# Designing a helical minibinder against a DUF302 protein

The site on this DUF302 domain-containing protein from Bacteroidota poses a problem of mixed chemistry. Its largely helical surface sets leucines among acidic and basic side chains, so a binder has to cover nonpolar patches while accommodating closely spaced charges of both signs.

Target sequence: MNTGNYYFSTRINGTFEEGEARLREALQAESFGIVSEIDFKSKMQEKLGATIRPYKILGACQVQSAFKALQHEPFIGLLMPCNTVIRESEDGVIEIAVVDTMMTMATVKNADLKCIADEVRLKLQKVILRIEGELE

Starting binder, 89 residues: GNSASARREIRRLFRRMLRLLEELFELLRRRRDEGGDEFVEEVFEILRAASNQMVQFYQAFKNGEDLEEIIERMREEIEFLEALLAELQ

All structures and outcomes here are computed, and none has been confirmed by experiment. Each mutant is compared with the template, the best design up to that point. Target residues are labelled as such, and all others belong to the binder. Because mutations come in groups, their individual effects can only be inferred.

## The two contact helices

The first mutant is E26R + D33E + N52D. On helix 1, E26 grazes target E119 and D33 has no stable partner, while N52 on helix 2 hydrogen-bonds to target R121. The mutant ranks better and becomes the template. D52 now forms a salt bridge with target R121, whereas the other positions stay peripheral. Giving that arginine a charged partner is the likeliest source of the gain.

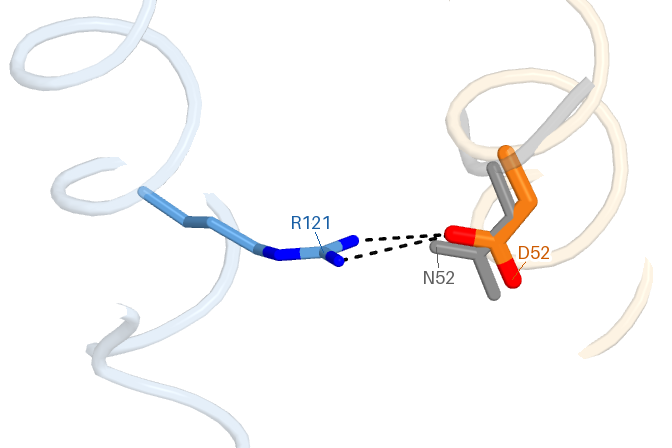
N52D beside target R121, with the old side chain in gray, the new one in orange and target residues in blue. Each close-up shows one of several predicted models, with close polar atoms joined by dashes; only those that persist from model to model count as bonds in the text.

R11L + F14L + Y58F alters helix 1's R11, which pairs with target E134, and F14, which rests on target L129. Y58, on helix 2, lies against target M1, L129 and E134 and hydrogen-bonds to target E132 and E134. Predicted binding is worse. Nonpolar contacts largely survive, but the salt bridge and hydrogen bonds do not, suggesting that these glutamates need polar partners.

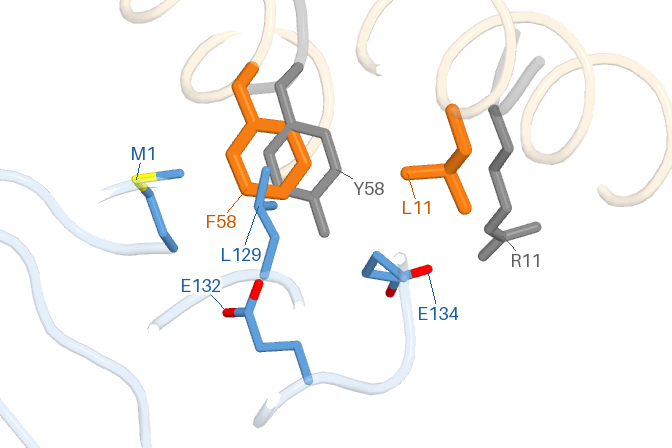
Y58F and R11L with target M1, L129, E132 and E134.

In F14M + L18A + R48I, F14 again gives up its ring, L18 on helix 1 starts against target K126 and L135, and R48 on helix 2 touches target M102 and pairs with target D118. This combination ranks far worse. M14 still reaches target L129, but A18 loses target L135 and I48 cannot bridge to the aspartate. Lost packing and lost charge pairing probably both count.

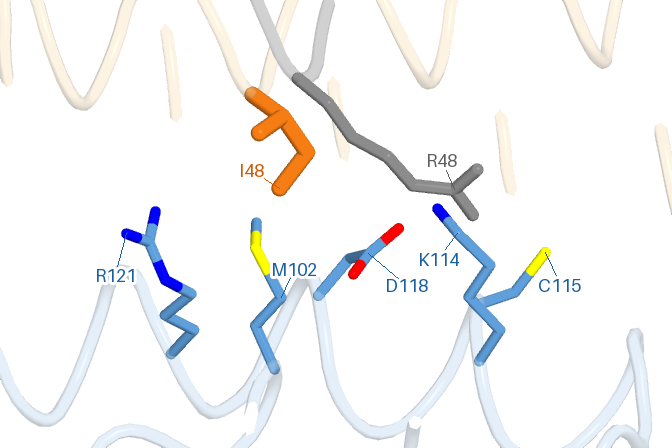
R48I with target M102, K114, C115, D118 and R121.

F39G + I46E + S51N replaces F39 in a loop and I46 on helix 2, neither in steady contact, and S51, which skims target R121, L122 and Q125. It is predicted to bind better and is carried forward as the template. N51 hydrogen-bonds to target Q125, plausibly because the longer amide spans a gap that serine cannot. The gain comes despite Y58 losing its hydrogen bond to target E134, and the other mutations may contribute indirectly.

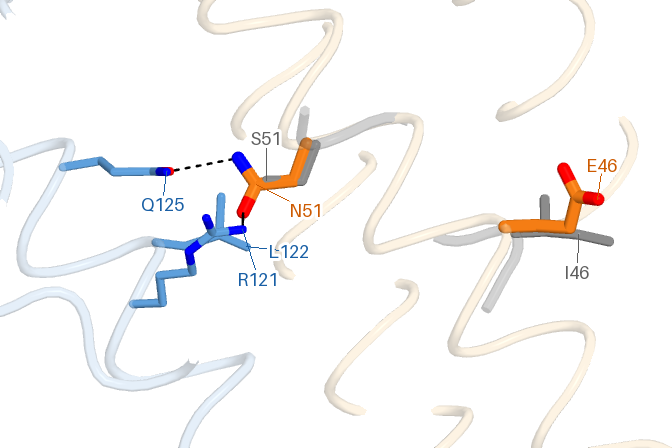
S51N and I46E with target R121, L122 and Q125.

## The scaffold and the charged edge

L24G + Q53N + E76A changes a residue on each of the three helices, none with a lasting target contact. The result ranks worse. The new residues also stay clear of the target, so direct contacts explain little. Glycine may destabilize helix 1, and nearby packing shifts, with R48 lying less closely on target D118.

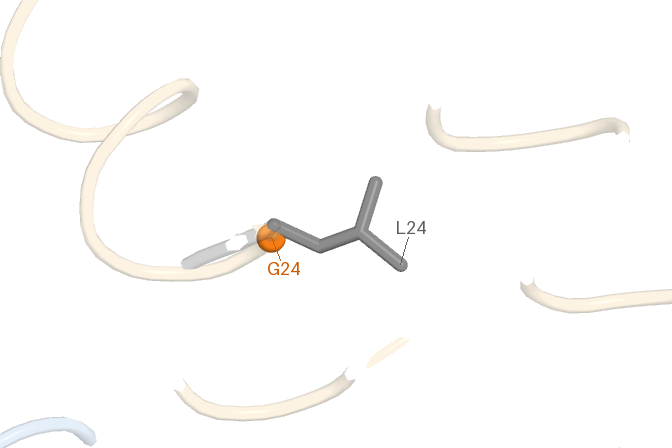
L24G, with no target residue near enough to show.

R29E + R32Q + Y58N involves the helix 1 salt bridges from R29 to target E119 and from R32 to target D112, along with the tyrosine. R29 also sits near the like-charged target K68. The mutant is predicted to bind far worse. E29 pairs with that lysine but now faces target E119, Q32 loses its bridge, and N58 keeps only a hydrogen bond to the backbone of target M1. Both ends of the interface appear to suffer.

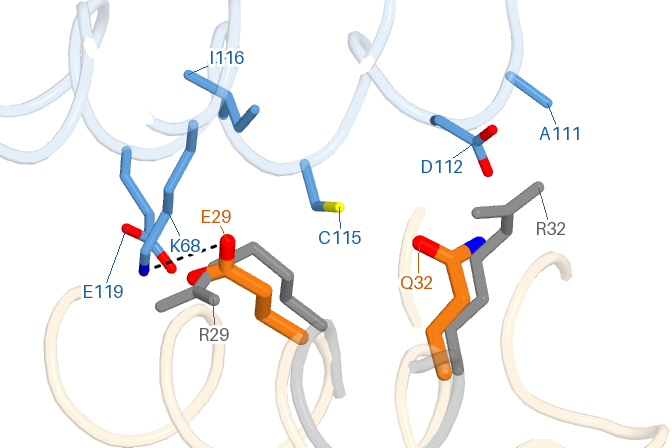
R29E and R32Q with target K68, A111, D112, C115, I116 and E119.

E34A + A49Q + E87I also spans all three helices at positions without steady target contacts. The ranking is essentially unchanged, and the template stays. None of the replacements engages the target, consistent with tolerant positions outside the interface.

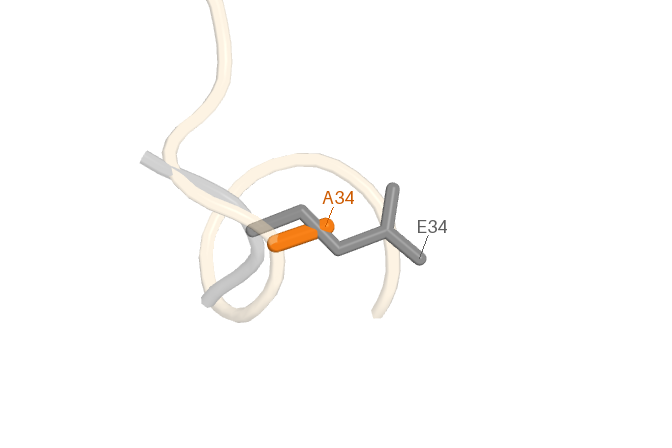
E34A, with no target residue in range.

## The central patch and its flanks

F25A + R32D + R48K removes the helix 1 ring that covers target D118 and L122, and the arginines paired with target D112 and D118. It ranks far worse. A25 no longer reaches target L122, D32 has the wrong charge for its former partner, and K48 makes no salt bridge. Position 48 may need arginine's reach and broad guanidinium group as well as its charge.

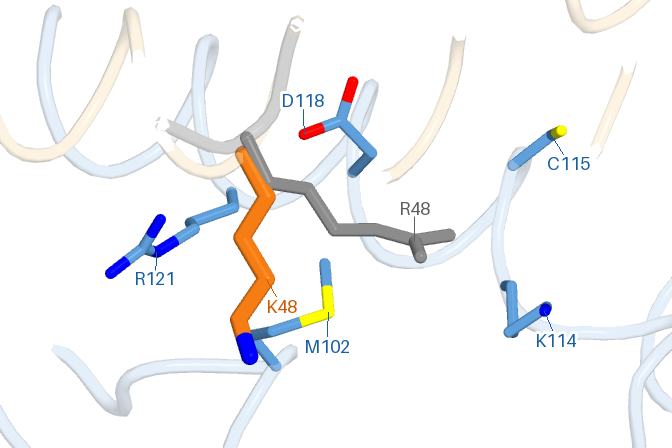
R48K with target M102, K114, C115, D118 and R121.

R15L + Y58R + Q59L affects R15 on helix 1, hydrogen-bonded to the backbone of target E134; Y58, now hydrogen-bonded to target E132; and Q59, which bonds to target T3 and the backbone of target M1. The model predicts worse binding. R58 bridges to target E132 and E134, but leaves target M1, and K62 switches from target E134 to E132. The new charge pairs apparently fail to offset the ring and the hydrogen bonds that the leucines cannot make.

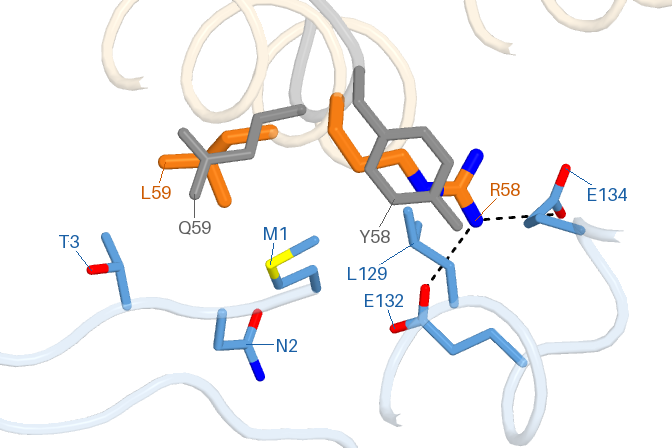
Y58R and Q59L with target M1, N2, T3, L129, E132 and E134.

R15Y + R32K + F44Y revisits R15's backbone bond and R32, which rests on target A111 while pairing with target D112. F44, on helix 2, touches target C115. The mutant ranks worse, although Y15 keeps the backbone bond and adds packing, K32 keeps the salt bridge, and Y44 still meets the cysteine. Only the packing on target A111 is lost, so the contacts offer little explanation.

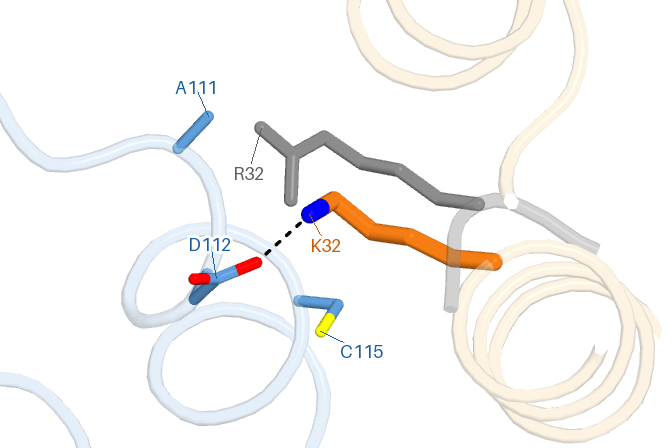
R32K with target A111, D112 and C115.

F25R + E41I + M54T changes the ring over target D118 and L122, plus helix 2 residues that brush target A111 (E41) and target L122 and Q125 (M54). Its predicted binding is far worse. R25 keeps the packing partners and adds a bridge to target D118. I41 settles on target A111 as R32 leaves it, and T54 loses touch. A charged group may be a poor cover for the target's leucine.

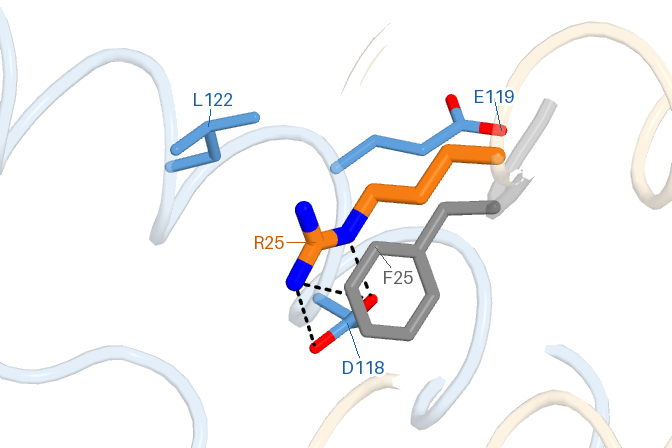
F25R with target D118, E119 and L122.

## Contacts with the target's termini and leucines

R11Q + Y58F + Q59E tests R11's bridge to target E134, Y58's hydrogen bond to target E132 and Q59's bonds to target M1 and T3. This set ranks worse. Q11 offers only a neutral hydrogen bond, F58 packs as before without its hydroxyl, and E59 bonds to target T3 alone. F14 also slips off target L129. Weaker polar pairing with the glutamates is again a plausible cause.

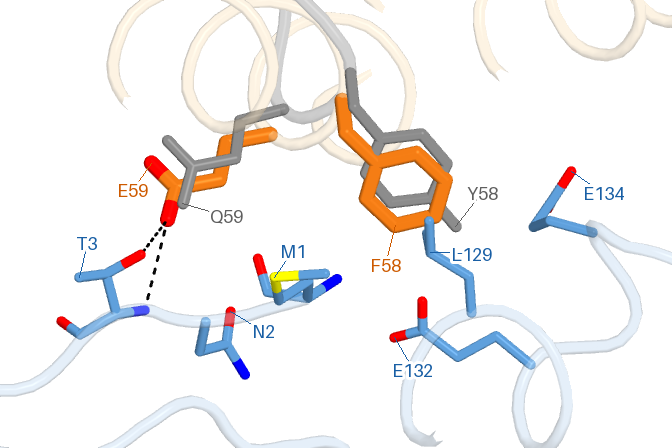
Y58F and Q59E with target M1, N2, T3, L129, E132 and E134.

L18M + F25I + E45I exchanges L18, now against target L129 and L135; F25, over target L122; and E45 on helix 2, which grazes target K114. The mutant is predicted to bind worse. M18 retains its partners and adds target K126, but I25 moves off the leucine toward target E119, and I45 makes no stable contact. Nonpolar character alone seems insufficient at position 25.

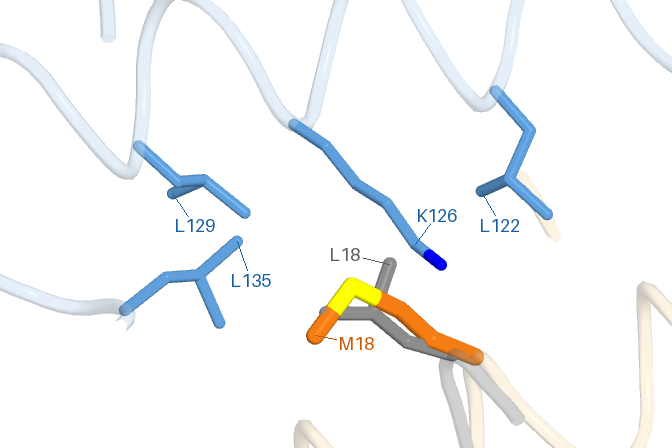
L18M with target L122, K126, L129 and L135.

L18S + L21I + R29L takes L18 from the same target leucines, L21 from target L122, and R29 from its pairing with target E119. The ranking is far worse. S18 touches only target K126, I21 stays on target L122, and L29 packs against target K68, C115 and I116 without a salt bridge. As with alanine, a small residue at 18 probably leaves the leucines poorly covered.

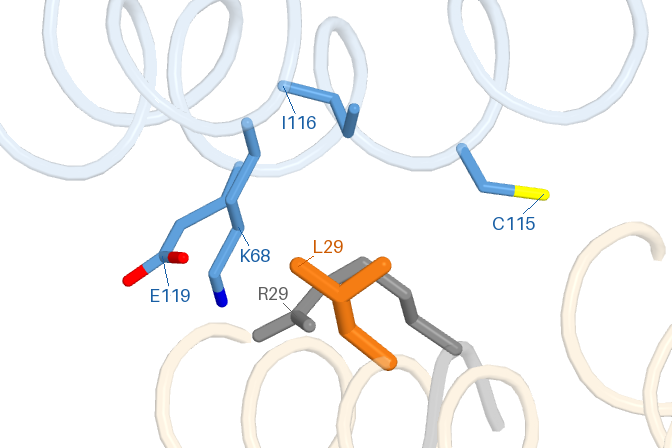
R29L with target K68, C115, I116 and E119.

## Polar contacts around the rim

R11N + R48Q + N51M alters the salt bridges to target E134 and D118 and the hydrogen bond to target Q125. This mutant ranks far worse. It yields no reliable bound arrangement, so new contacts cannot be described. Removing widely separated polar anchors together may leave too little to orient the binder.

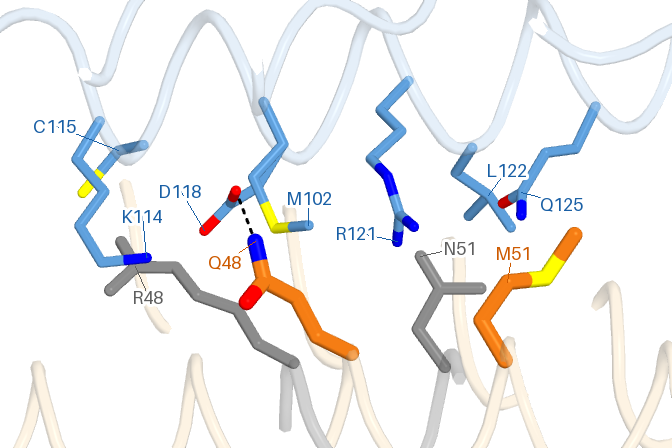
R48Q and N51M with target M102, K114, C115, D118, R121, L122 and Q125.

R11N + L21I + E41M starts from R11 on target E134, L21 on target L122 and E41 at the fringe of target A111. Binding is predicted to be far worse. N11 and I21 hardly reach their partners, while M41 takes up target A111 and R32 loses it. Like isoleucine, methionine at 41 may crowd that arginine.

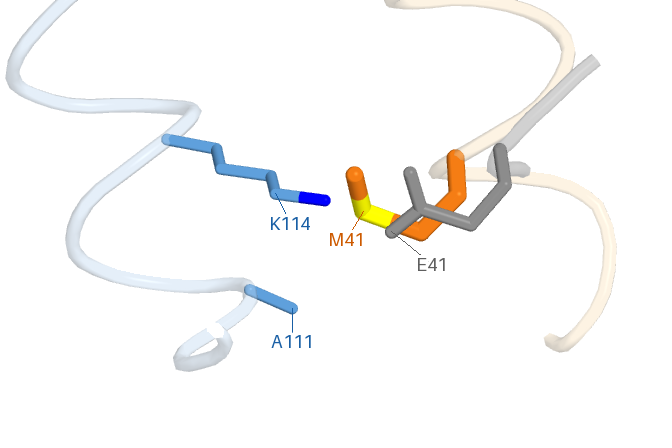
E41M with target A111 and K114.

F14Y + E41S + V55I modifies F14 on target L129, the peripheral E41, and V55 on helix 2, which lightly touches target M1, T3 and Q125. It ranks worse. Y14 holds its contact, S41 has none, and I55 packs on target F8 and Q125. K62 loses its bridge to target E134, which may contribute, but the cause is unclear.

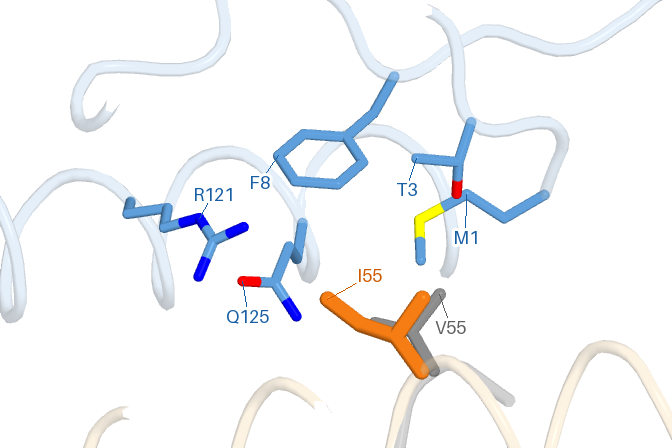
V55I with target M1, T3, F8, R121 and Q125.

R11Y + R15H + V55T replaces both arginines that hold target E134, together with the lightly engaged V55. The prediction is for worse binding. Y11 and H15 still hydrogen-bond to that glutamate, but R11's salt bridge is gone. T55 rests on target M1 while Q59 loses its hydrogen bonds. Neutral donors appear to be incomplete substitutes here.

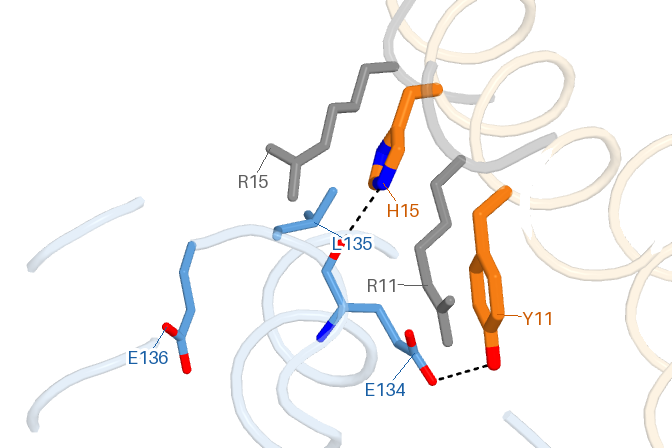
R15H and R11Y with target E134, L135 and E136.

## What the site favors

The best design carries E26R + D33E + N52D and F39G + I46E + S51N, and ranks far better than the start. Its interface is predicted with confidence and also includes a salt bridge from E33 to target K68.

Final binder: GNSASARREIRRLFRRMLRLLEELFRLLRRRREEGGDEGVEEVFEELRAANDQMVQFYQAFKNGEDLEEIIERMREEIEFLEALLAELQ

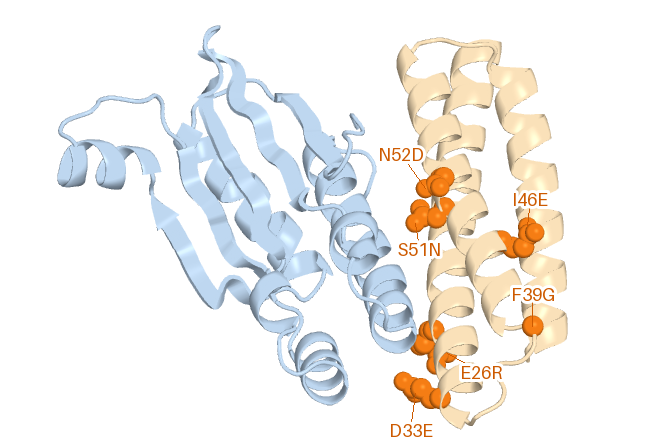
The final complex, with the target in pale blue, the binder in pale orange and the side chains that differ from the start as orange spheres.

The predictions favor a nonpolar strip of F14, L18, L21 and F25 over target L122, L129 and L135. Around it, they favor arginine at 11, 29, 32 and 48, facing target E134, E119, D112 and D118 respectively, and at 15 for the backbone of target E134. Position 58 suits tyrosine, which combines ring packing with a hydrogen bond to target E132, and Q59 secures the target's N terminus. The favored additions are an acid at 52 for target R121 and an amide at 51 for target Q125, though neither is tested alone.

The same predictions argue against shrinking 18 or 25, putting charge at 25, replacing the interface arginines even with lysine, and placing bulky nonpolar residues at 41 or glycine at 24. Extra packing or a new salt bridge is not favored when it comes at the expense of these existing contacts.